Engineer: A loop tyrosine, met by several side chains of our starting antibody Fv, marks this site on a BspA family leucine-rich repeat surface protein from Campylobacterales.

The target sequence: MIKFLKKILSKKYHPKTKEELFDLIKNEEIHLSSIDTSSIVDMSYLFYYSKRKNFSGIEKWNVSNVKNMTSMFCGCKSFNQPLNEWNVSNVKDMYGMFEDCDNFNQRLNGFNVAN

The starting Fv: VH: EVQLVQSGAEVKKPGASVKVSCEASGYNIKYLILNWVRQATGQGPEWMGWMNALYDSKGYAQKFQGRVTLTGDTSISTAYMELSSLRSEDTAVYYCARLGDGLVGGLLYTLDLWGRGTLVTVSS VL: DIVMTQSPSILSASVGDRVTITCRASQTINEYLAWYQQKPAEAPKLLIYKASNLESGVPSRFSGSGSGTEFTLTISSLQPDDFGIYYCQQYGNVRTNFGQGTKVEIK

Structure prediction before any mutation:
Amino acid sequence: MIKFLKKILSKKYHPKTKEELFDLIKNEEIHLSSIDTSSIVDMSYLFYYSKRKNFSGIEKWNVSNVKNMTSMFCGCKSFNQPLNEWNVSNVKDMYGMFEDCDNFNQRLNGFNVAN
Amino acid sequence: EVQLVQSGAEVKKPGASVKVSCEASGYNIKYLILNWVRQATGQGPEWMGWMNALYDSKGYAQKFQGRVTLTGDTSISTAYMELSSLRSEDTAVYYCARLGDGLVGGLLYTLDLWGRGTLVTVSS
Amino acid sequence: DIVMTQSPSILSASVGDRVTITCRASQTINEYLAWYQQKPAEAPKLLIYKASNLESGVPSRFSGSGSGTEFTLTISSLQPDDFGIYYCQQYGNVRTNFGQGTKVEIK
Repeated sequence: MIKFLKKILSKKYHPKTKEELFDLIKNEEIHLSSIDTSSIVDMSYLFYYSKRKNFSGIEKWNVSNVKNMTSMFCGCKSFNQPLNEWNVSNVKDMYGMFEDCDNFNQRLNGFNVAN
Repeated sequence: EVQLVQSGAEVKKPGASVKVSCEASGYNIKYLILNWVRQATGQGPEWMGWMNALYDSKGYAQKFQGRVTLTGDTSISTAYMELSSLRSEDTAVYYCARLGDGLVGGLLYTLDLWGRGTLVTVSS
Repeated sequence: DIVMTQSPSILSASVGDRVTITCRASQTINEYLAWYQQKPAEAPKLLIYKASNLESGVPSRFSGSGSGTEFTLTISSLQPDDFGIYYCQQYGNVRTNFGQGTKVEIK
């Protein structure tokens, strides 16, 4: 109960469009866990060759409504966050999602269905 | 509603450089991944590279590595392709084009919106 | 780089003909192949994506098929508006490229 309420109360940003989400993630002073991604259906290219080093908090994103994750982390050389709690059951395309992710080494249990 | 508006035709001498602009209207280039493609008369399209202006990231086709520079200015929604050390073989129409946005599955990495092209003529 | 090879280079046909154009990739690109039509003095126009899906507004006489390394574009009944040059594009990786083209011209 308390942890759930704190998680809800800690979400500061509620983007409704992919463009709004792009603007938020570009600002690296915004911790990724503060972003409520529950309204986003398309995350393709979201971090396409991003130079970001710190992806902390992305594992807490609600991706249950996302339908497309194509190339989402393509070219993210430093990306190595655990994504095993992501609900990717609605994702229809993950092509190239981790292409050129040199350091990615995580178990992707939920991803076996989509990839 | 999105349009890609390119700069006008240019005539250059061998050894010069050319800089072609591509302005996105109706949508800022920071939300697009722009590609540059050229086409000489009677030839197929030739991919030159891509630019992600949001992250200032870019990739070049091997043939153009070292001669092409792709840049973007998100404040005026304009991308640029600069090609240096021009030769007569560089005479072509130069296009900017966007990668498909992914909302229609399978369109990703296609070029679904093109500028009208910029003719660059290199002659002595 | 993946080499894209089209055949034939030139195809002469009459209105009403069924025409088939092929595109071969030097390595597998799965289904990530697009077809474009180009008319004189115009930019290429996307016709087909992911080997077989028609882009919005493209007439149903156009169809695509194939996977892996072999792909075809078919026009079931050639119309006057269909004369022009057709290009395939592989987009199976971040370094996309095009075939050399197939000119469809009036017989």

Analyst: That is Tyr45. Numbering runs sequentially along each chain, and residues not marked heavy or light are the target's. Every structure and binding verdict here comes from computation, not measurement.

Engineer: Heavy Gly105 in CDR-H3 has no steady contact. What does Gly105 to Glu do to affinity?

Analyst: It leaves predicted affinity about the same. The glutamate only grazes Asp93, an unpromising partner for another acid, and heavy Tyr109 stops packing on Tyr95. The replacement is dropped.

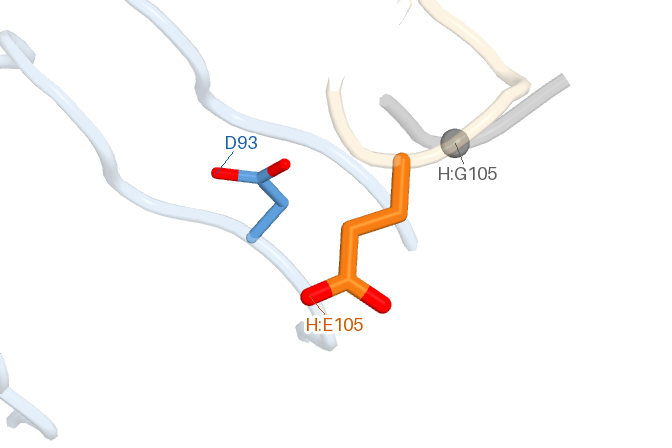
Heavy Gly105 to Glu near Asp93, with the old side chain gray, the new orange and target residues blue. Each close-up shows one of several predicted models, with close polar atoms joined by dashes; only those that persist from model to model count as bonds in the text.

Engineer: Heavy Leu108 packs on Tyr45 and Thr70. Is Leu108 to Ala likely to be harmful?

Analyst: No, it is predicted to help, and this becomes the working design. Alanine keeps both contacts, so leucine's extra bulk may be unnecessary here.

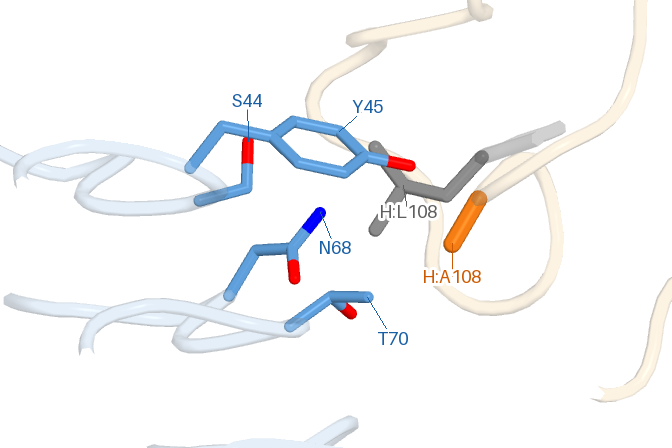
Heavy Leu108 to Ala beside Tyr45 and Thr70.

Engineer: Next come heavy Lys30 to Arg, Tyr31 to Thr and Gly105 to Leu. In CDR-H1, the lysine salt-bridges Asp23, while the tyrosine packs on Glu19, Phe22 and Asp23 and hydrogen-bonds the last. The glycine skims Asp93. Better or worse than the working design?

Analyst: Worse, by prediction. Arginine bridges both acids and leucine packs on Asn68 and Lys92, but threonine misses Asp23 and heavy Tyr27 loses Glu19. Those losses may outweigh the gains.

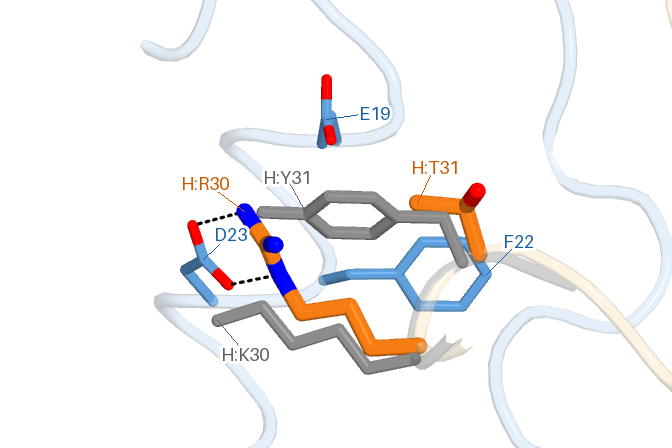
Heavy Tyr31 to Thr and Lys30 to Arg by Glu19, Phe22 and Asp23.

Engineer: Rank heavy Ser57 to Gly, Leu103 to Phe and Gly106 to Gln against the working design. The serine packs on Tyr49 and hydrogen-bonds its backbone, the leucine rests on Asp42, and the glycine's backbone bonds to Asp93.

Analyst: The working design is predicted to bind far more strongly. The new residues merely brush Tyr49, Asn68 and Asp93 respectively. A new salt bridge from heavy Asp56 to Lys51 apparently cannot offset the lost bonds and packing.

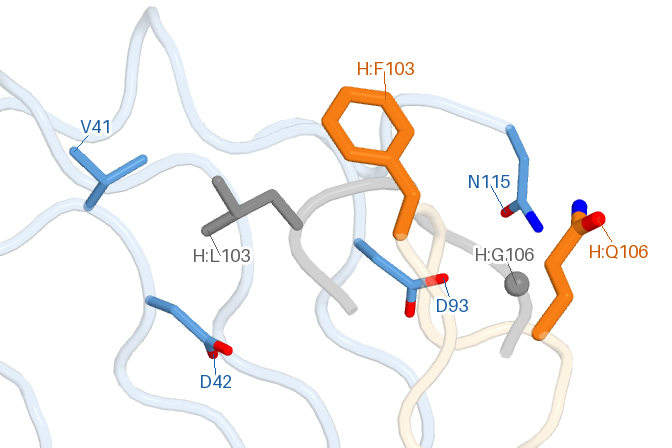
Heavy Leu103 to Phe and Gly106 to Gln, with Asp42 and Asp93.

Engineer: What do heavy Tyr27 to Glu, Asp56 to Arg and Ser57 to Leu do to affinity? The originals hydrogen-bond Glu19, Lys51 and Tyr49 respectively.

Analyst: They sharply reduce predicted affinity, leaving no reliable pose to read contacts from. Placing an acid by Glu19 and a base by Lys51 could cause repulsion.

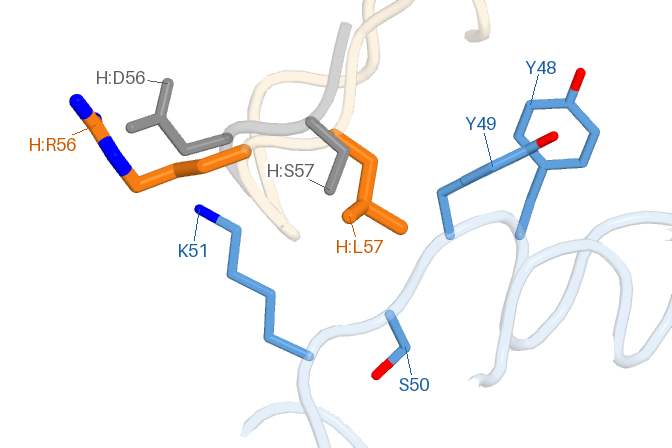
Heavy Ser57 to Leu and Asp56 to Arg near Tyr49 and Lys51, overlaid on the earlier pose.

Engineer: Are heavy Tyr31 to Glu, heavy Tyr109 to Phe and light Gly92 to Pro likely to be harmful? The first sits on the Glu19 helix. The second packs among Tyr45, Tyr48 and Tyr95 and hydrogen-bonds Tyr45 and Ser71. The glycine's backbone bonds to Tyr95.

Analyst: Yes, very harmful in the prediction, with no trustworthy pose. Glutamate facing an acidic helix is one suspect, but the three effects cannot be separated.

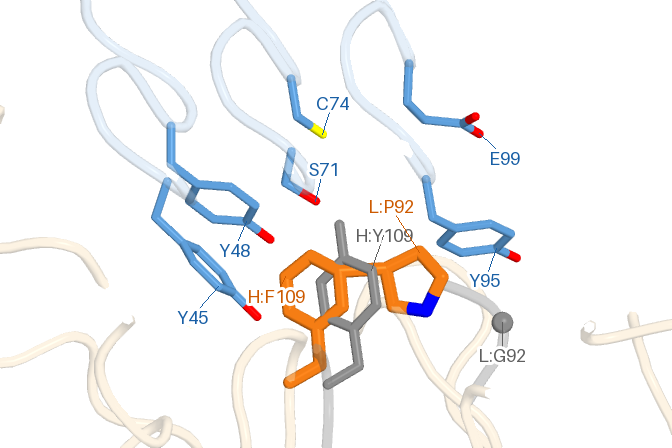
Heavy Tyr109 to Phe and light Gly92 to Pro among Tyr45, Tyr48, Ser71 and Tyr95.

Engineer: Heavy Trp50 in CDR-H2 lies against Tyr48 and Tyr49. Would Trp50 to Leu bind better or worse?

Analyst: Far worse, as modelled, and its placement is uncertain. Leucine probably cannot replace the broad indole face against two aromatic rings.

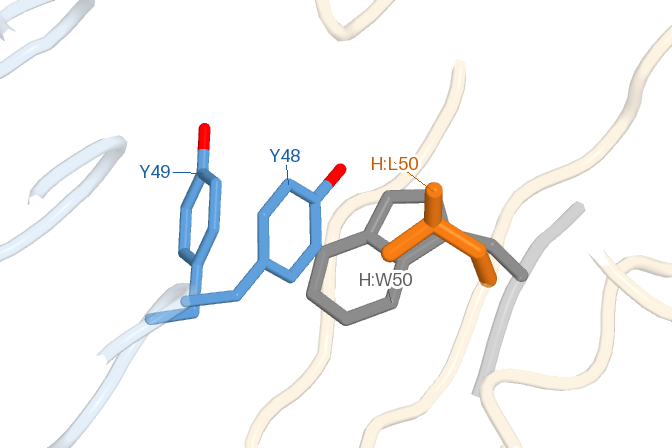
Heavy Trp50 to Leu beside Tyr48 and Tyr49.

Engineer: Rank heavy Leu99 to Met with light Asn93 to Pro. The leucine packs on Tyr45, and the asparagine, in CDR-L3, hardly reaches Tyr95 and Glu99.

Analyst: The variant is predicted stronger and becomes the working design. Methionine stays on Tyr45, while proline packs on Tyr95, Gly96 and Glu99 and makes a backbone hydrogen bond to Tyr48. Light Gly92 and Val94 lose contacts. Proline may stiffen the loop usefully, though neither replacement is isolated.

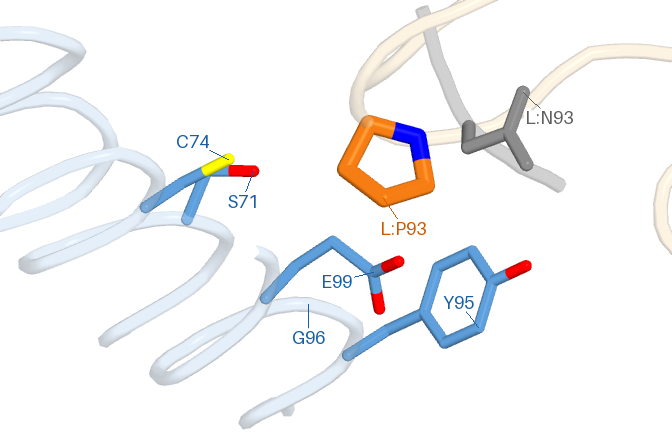
Light Asn93 to Pro by Tyr95, Gly96 and Glu99.

Engineer: What do heavy Tyr31 to Phe and light Tyr32 to Ile do to affinity? The former hydrogen-bonds Asp23, and the latter packs on Tyr95.

Analyst: They reduce predicted affinity. Isoleucine still meets Tyr95, and phenylalanine keeps Glu19 and Phe22 but loses Asp23. Light Pro93 also leaves Gly96. The missing hydroxyl at heavy 31 is a plausible cause.

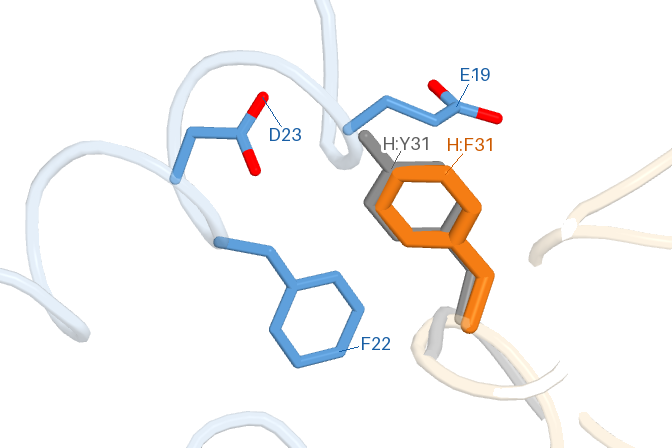
Heavy Tyr31 to Phe against Glu19, Phe22 and Asp23.

Engineer: Heavy Gly105 again lacks a steady contact. Is Gly105 to Glu harmful in this background?

Analyst: No, it is expected to be neutral, and is not kept. Glutamate now packs on Asp93, but like charges probably offer little.

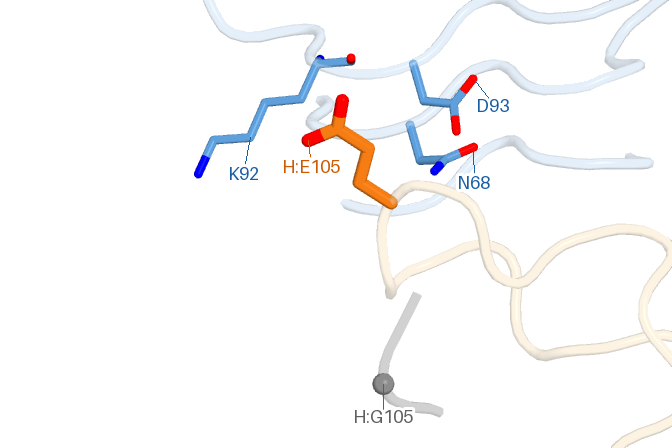
Heavy Gly105 to Glu near Lys92 and Asp93, with the old binder overlaid on the new pose.

Engineer: Take heavy Tyr31 to Thr, heavy Leu54 to Val and light Tyr32 to Asp. The tyrosines touch the Glu19 helix and Tyr95 respectively, and the leucine packs on Phe22 and Lys26. Better or worse?

Analyst: Predicted binding is far worse. The pose changes, and none of the three holds a steady contact. Shortening them all may remove too much support.

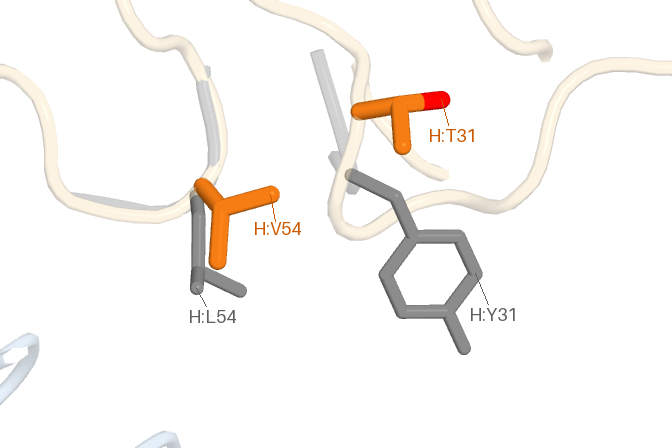
Heavy Tyr31 to Thr and Leu54 to Val, with the old binder overlaid on the new pose and no target residue close enough to draw.

Engineer: Light Val94 only skirts Tyr48, Tyr49, Cys74, Glu99 and Asp100. How does Val94 to Thr rank?

Analyst: They look equivalent in the prediction, so valine stays. The similarly shaped threonine packs on Tyr49, seemingly for little gain.

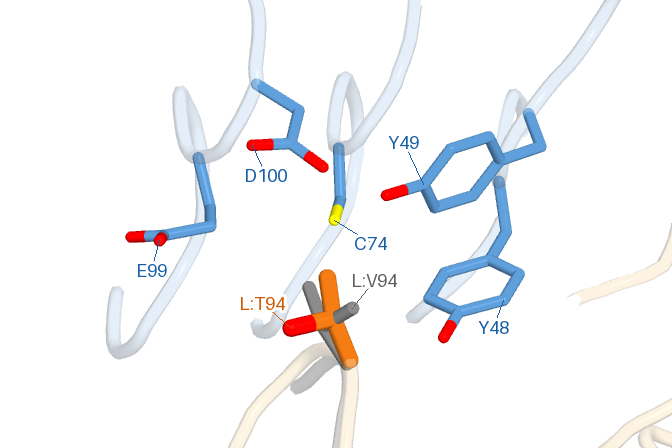
Light Val94 to Thr near Tyr48, Tyr49 and Glu99.

Engineer: What do heavy Tyr31 to Lys and Asn52 to Met do to affinity? The tyrosine bonds to Asp23, and the asparagine to the backbone of Tyr48.

Analyst: Predicted affinity falls steeply. Lysine salt-bridges Glu19 and methionine packs on Phe22, but both original hydrogen bonds vanish and heavy Tyr27 loses Glu19. Complementary charge alone seems insufficient.

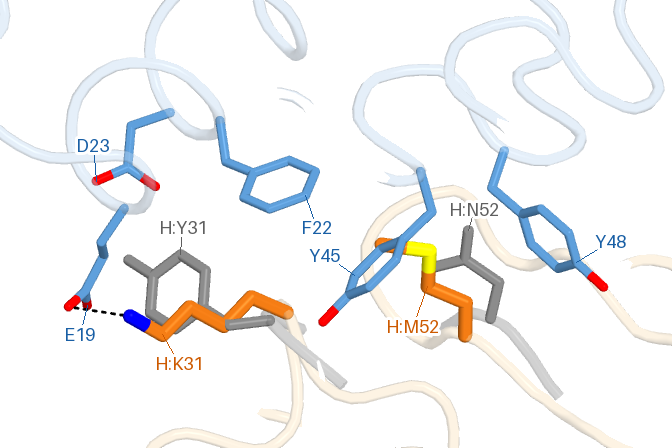
Heavy Tyr31 to Lys and Asn52 to Met, with Glu19, Phe22, Asp23 and Tyr48.

Engineer: Are heavy Gly105 to Glu, heavy Tyr109 to Leu and light Val94 to Thr harmful together? The glycine and valine touch little. The tyrosine packs on Tyr45, Thr70 and Tyr95 and hydrogen-bonds both those tyrosines.

Analyst: No, they are predicted beneficial, and all three enter the working design. Leucine keeps that packing and its backbone bond to Tyr45, glutamate now meets Lys92, and threonine packs on Tyr49. The latter two were neutral singly, which points to leucine or the combination.

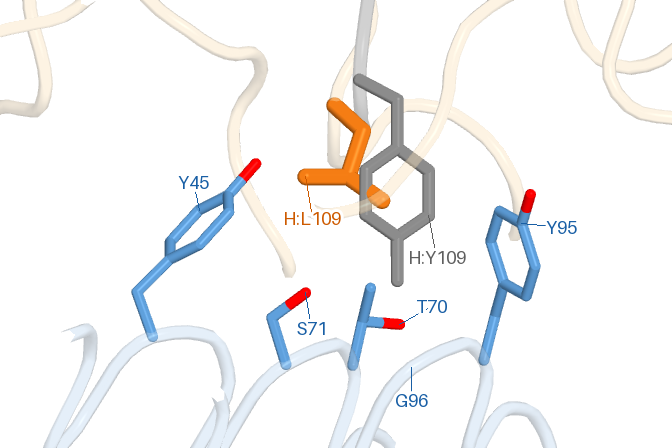
Heavy Tyr109 to Leu among Tyr45, Thr70 and Tyr95.

Engineer: Light Tyr32 in CDR-L1 rests on Tyr95. Would Tyr32 to Leu bind better or worse?

Analyst: Neither, by prediction, so tyrosine stays. Leucine holds the contact. Tyr95 gains light Glu31 but loses heavy Leu109 and light Pro93, perhaps an even trade.

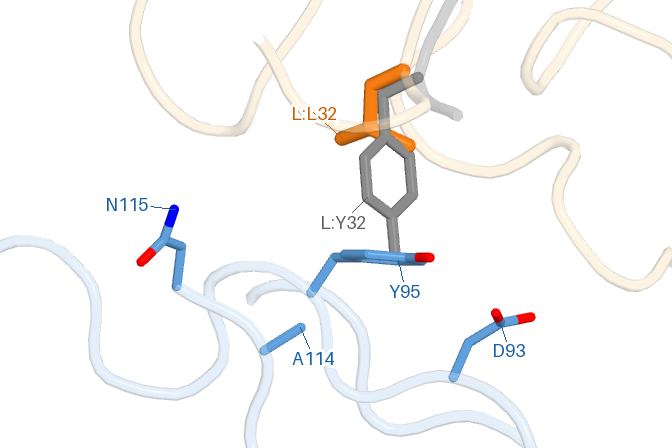
Light Tyr32 to Leu near Asp93 and Tyr95.

Engineer: Heavy Met99 packs on Tyr45. Rank Met99 to Phe.

Analyst: The two are modelled as equivalent, and methionine stays. The ring reaches Tyr48 as well as Tyr45, but the extra contact brings no evident benefit.

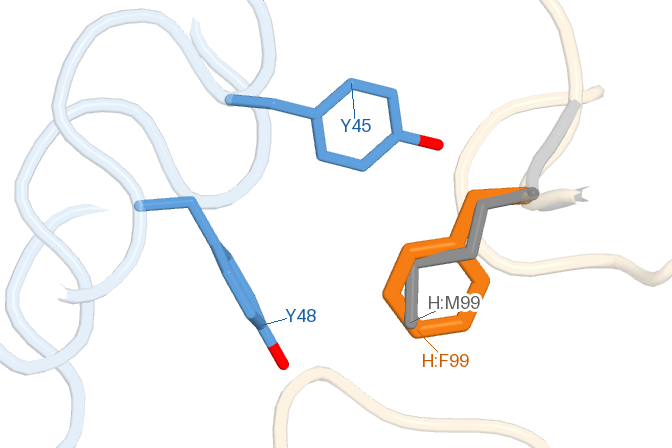
Heavy Met99 to Phe beside Tyr45 and Tyr48.

Engineer: What does light Tyr32 to Pro do to affinity, given that tyrosine's packing on Tyr95?

Analyst: It leaves predicted affinity alone and is not adopted. Proline also packs on Tyr95, suggesting that this contact needs no aromatic ring.

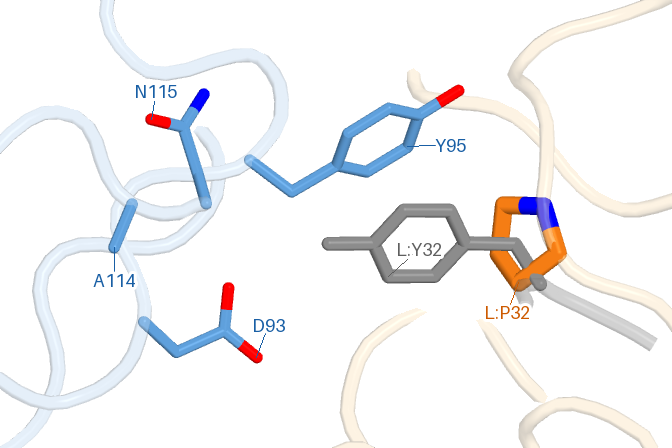
Light Tyr32 to Pro near Asp93 and Tyr95.

Engineer: Which design is best overall?

Analyst: The working design, carrying heavy Met99, Glu105, Ala108 and Leu109 with light Pro93 and Thr94. It has a confident modelled interface and is predicted to bind far better than the start.

Its sequence: VH: EVQLVQSGAEVKKPGASVKVSCEASGYNIKYLILNWVRQATGQGPEWMGWMNALYDSKGYAQKFQGRVTLTGDTSISTAYMELSSLRSEDTAVYYCARMGDGLVEGLALTLDLWGRGTLVTVSS VL: DIVMTQSPSILSASVGDRVTITCRASQTINEYLAWYQQKPAEAPKLLIYKASNLESGVPSRFSGSGSGTEFTLTISSLQPDDFGIYYCQQYGPTRTNFGQGTKVEIK

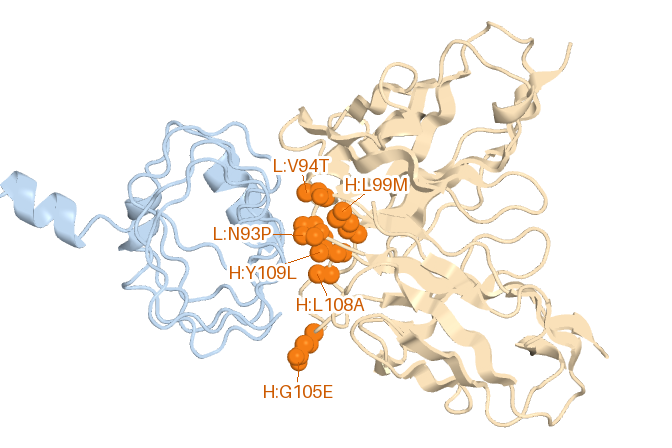
The final complex, with the target pale blue, the binder pale orange and side chains changed from the start as orange spheres.

Engineer: What does this target want from a binder?

Analyst: The predictions favor covering its tyrosines: heavy Trp50 against Tyr48 and Tyr49, hydrophobic heavy 99 and 109 on Tyr45, small heavy Ala108 by Thr70, and light Pro93 on Tyr95. Light 32 tolerates leucine or proline, and heavy 105 and light 94 matter little singly.

They also favor heavy Tyr27, Lys30 and Tyr31 along the acidic helix, and heavy Asn52 and Ser57 bonding to the backbone of Tyr48 and Tyr49. Every variant replacing heavy Tyr31 fares worse, though always alongside other replacements. Avoid shrinking heavy Trp50, putting acids against that helix or a base by Lys51, and trading established hydrogen bonds for bulk or charge.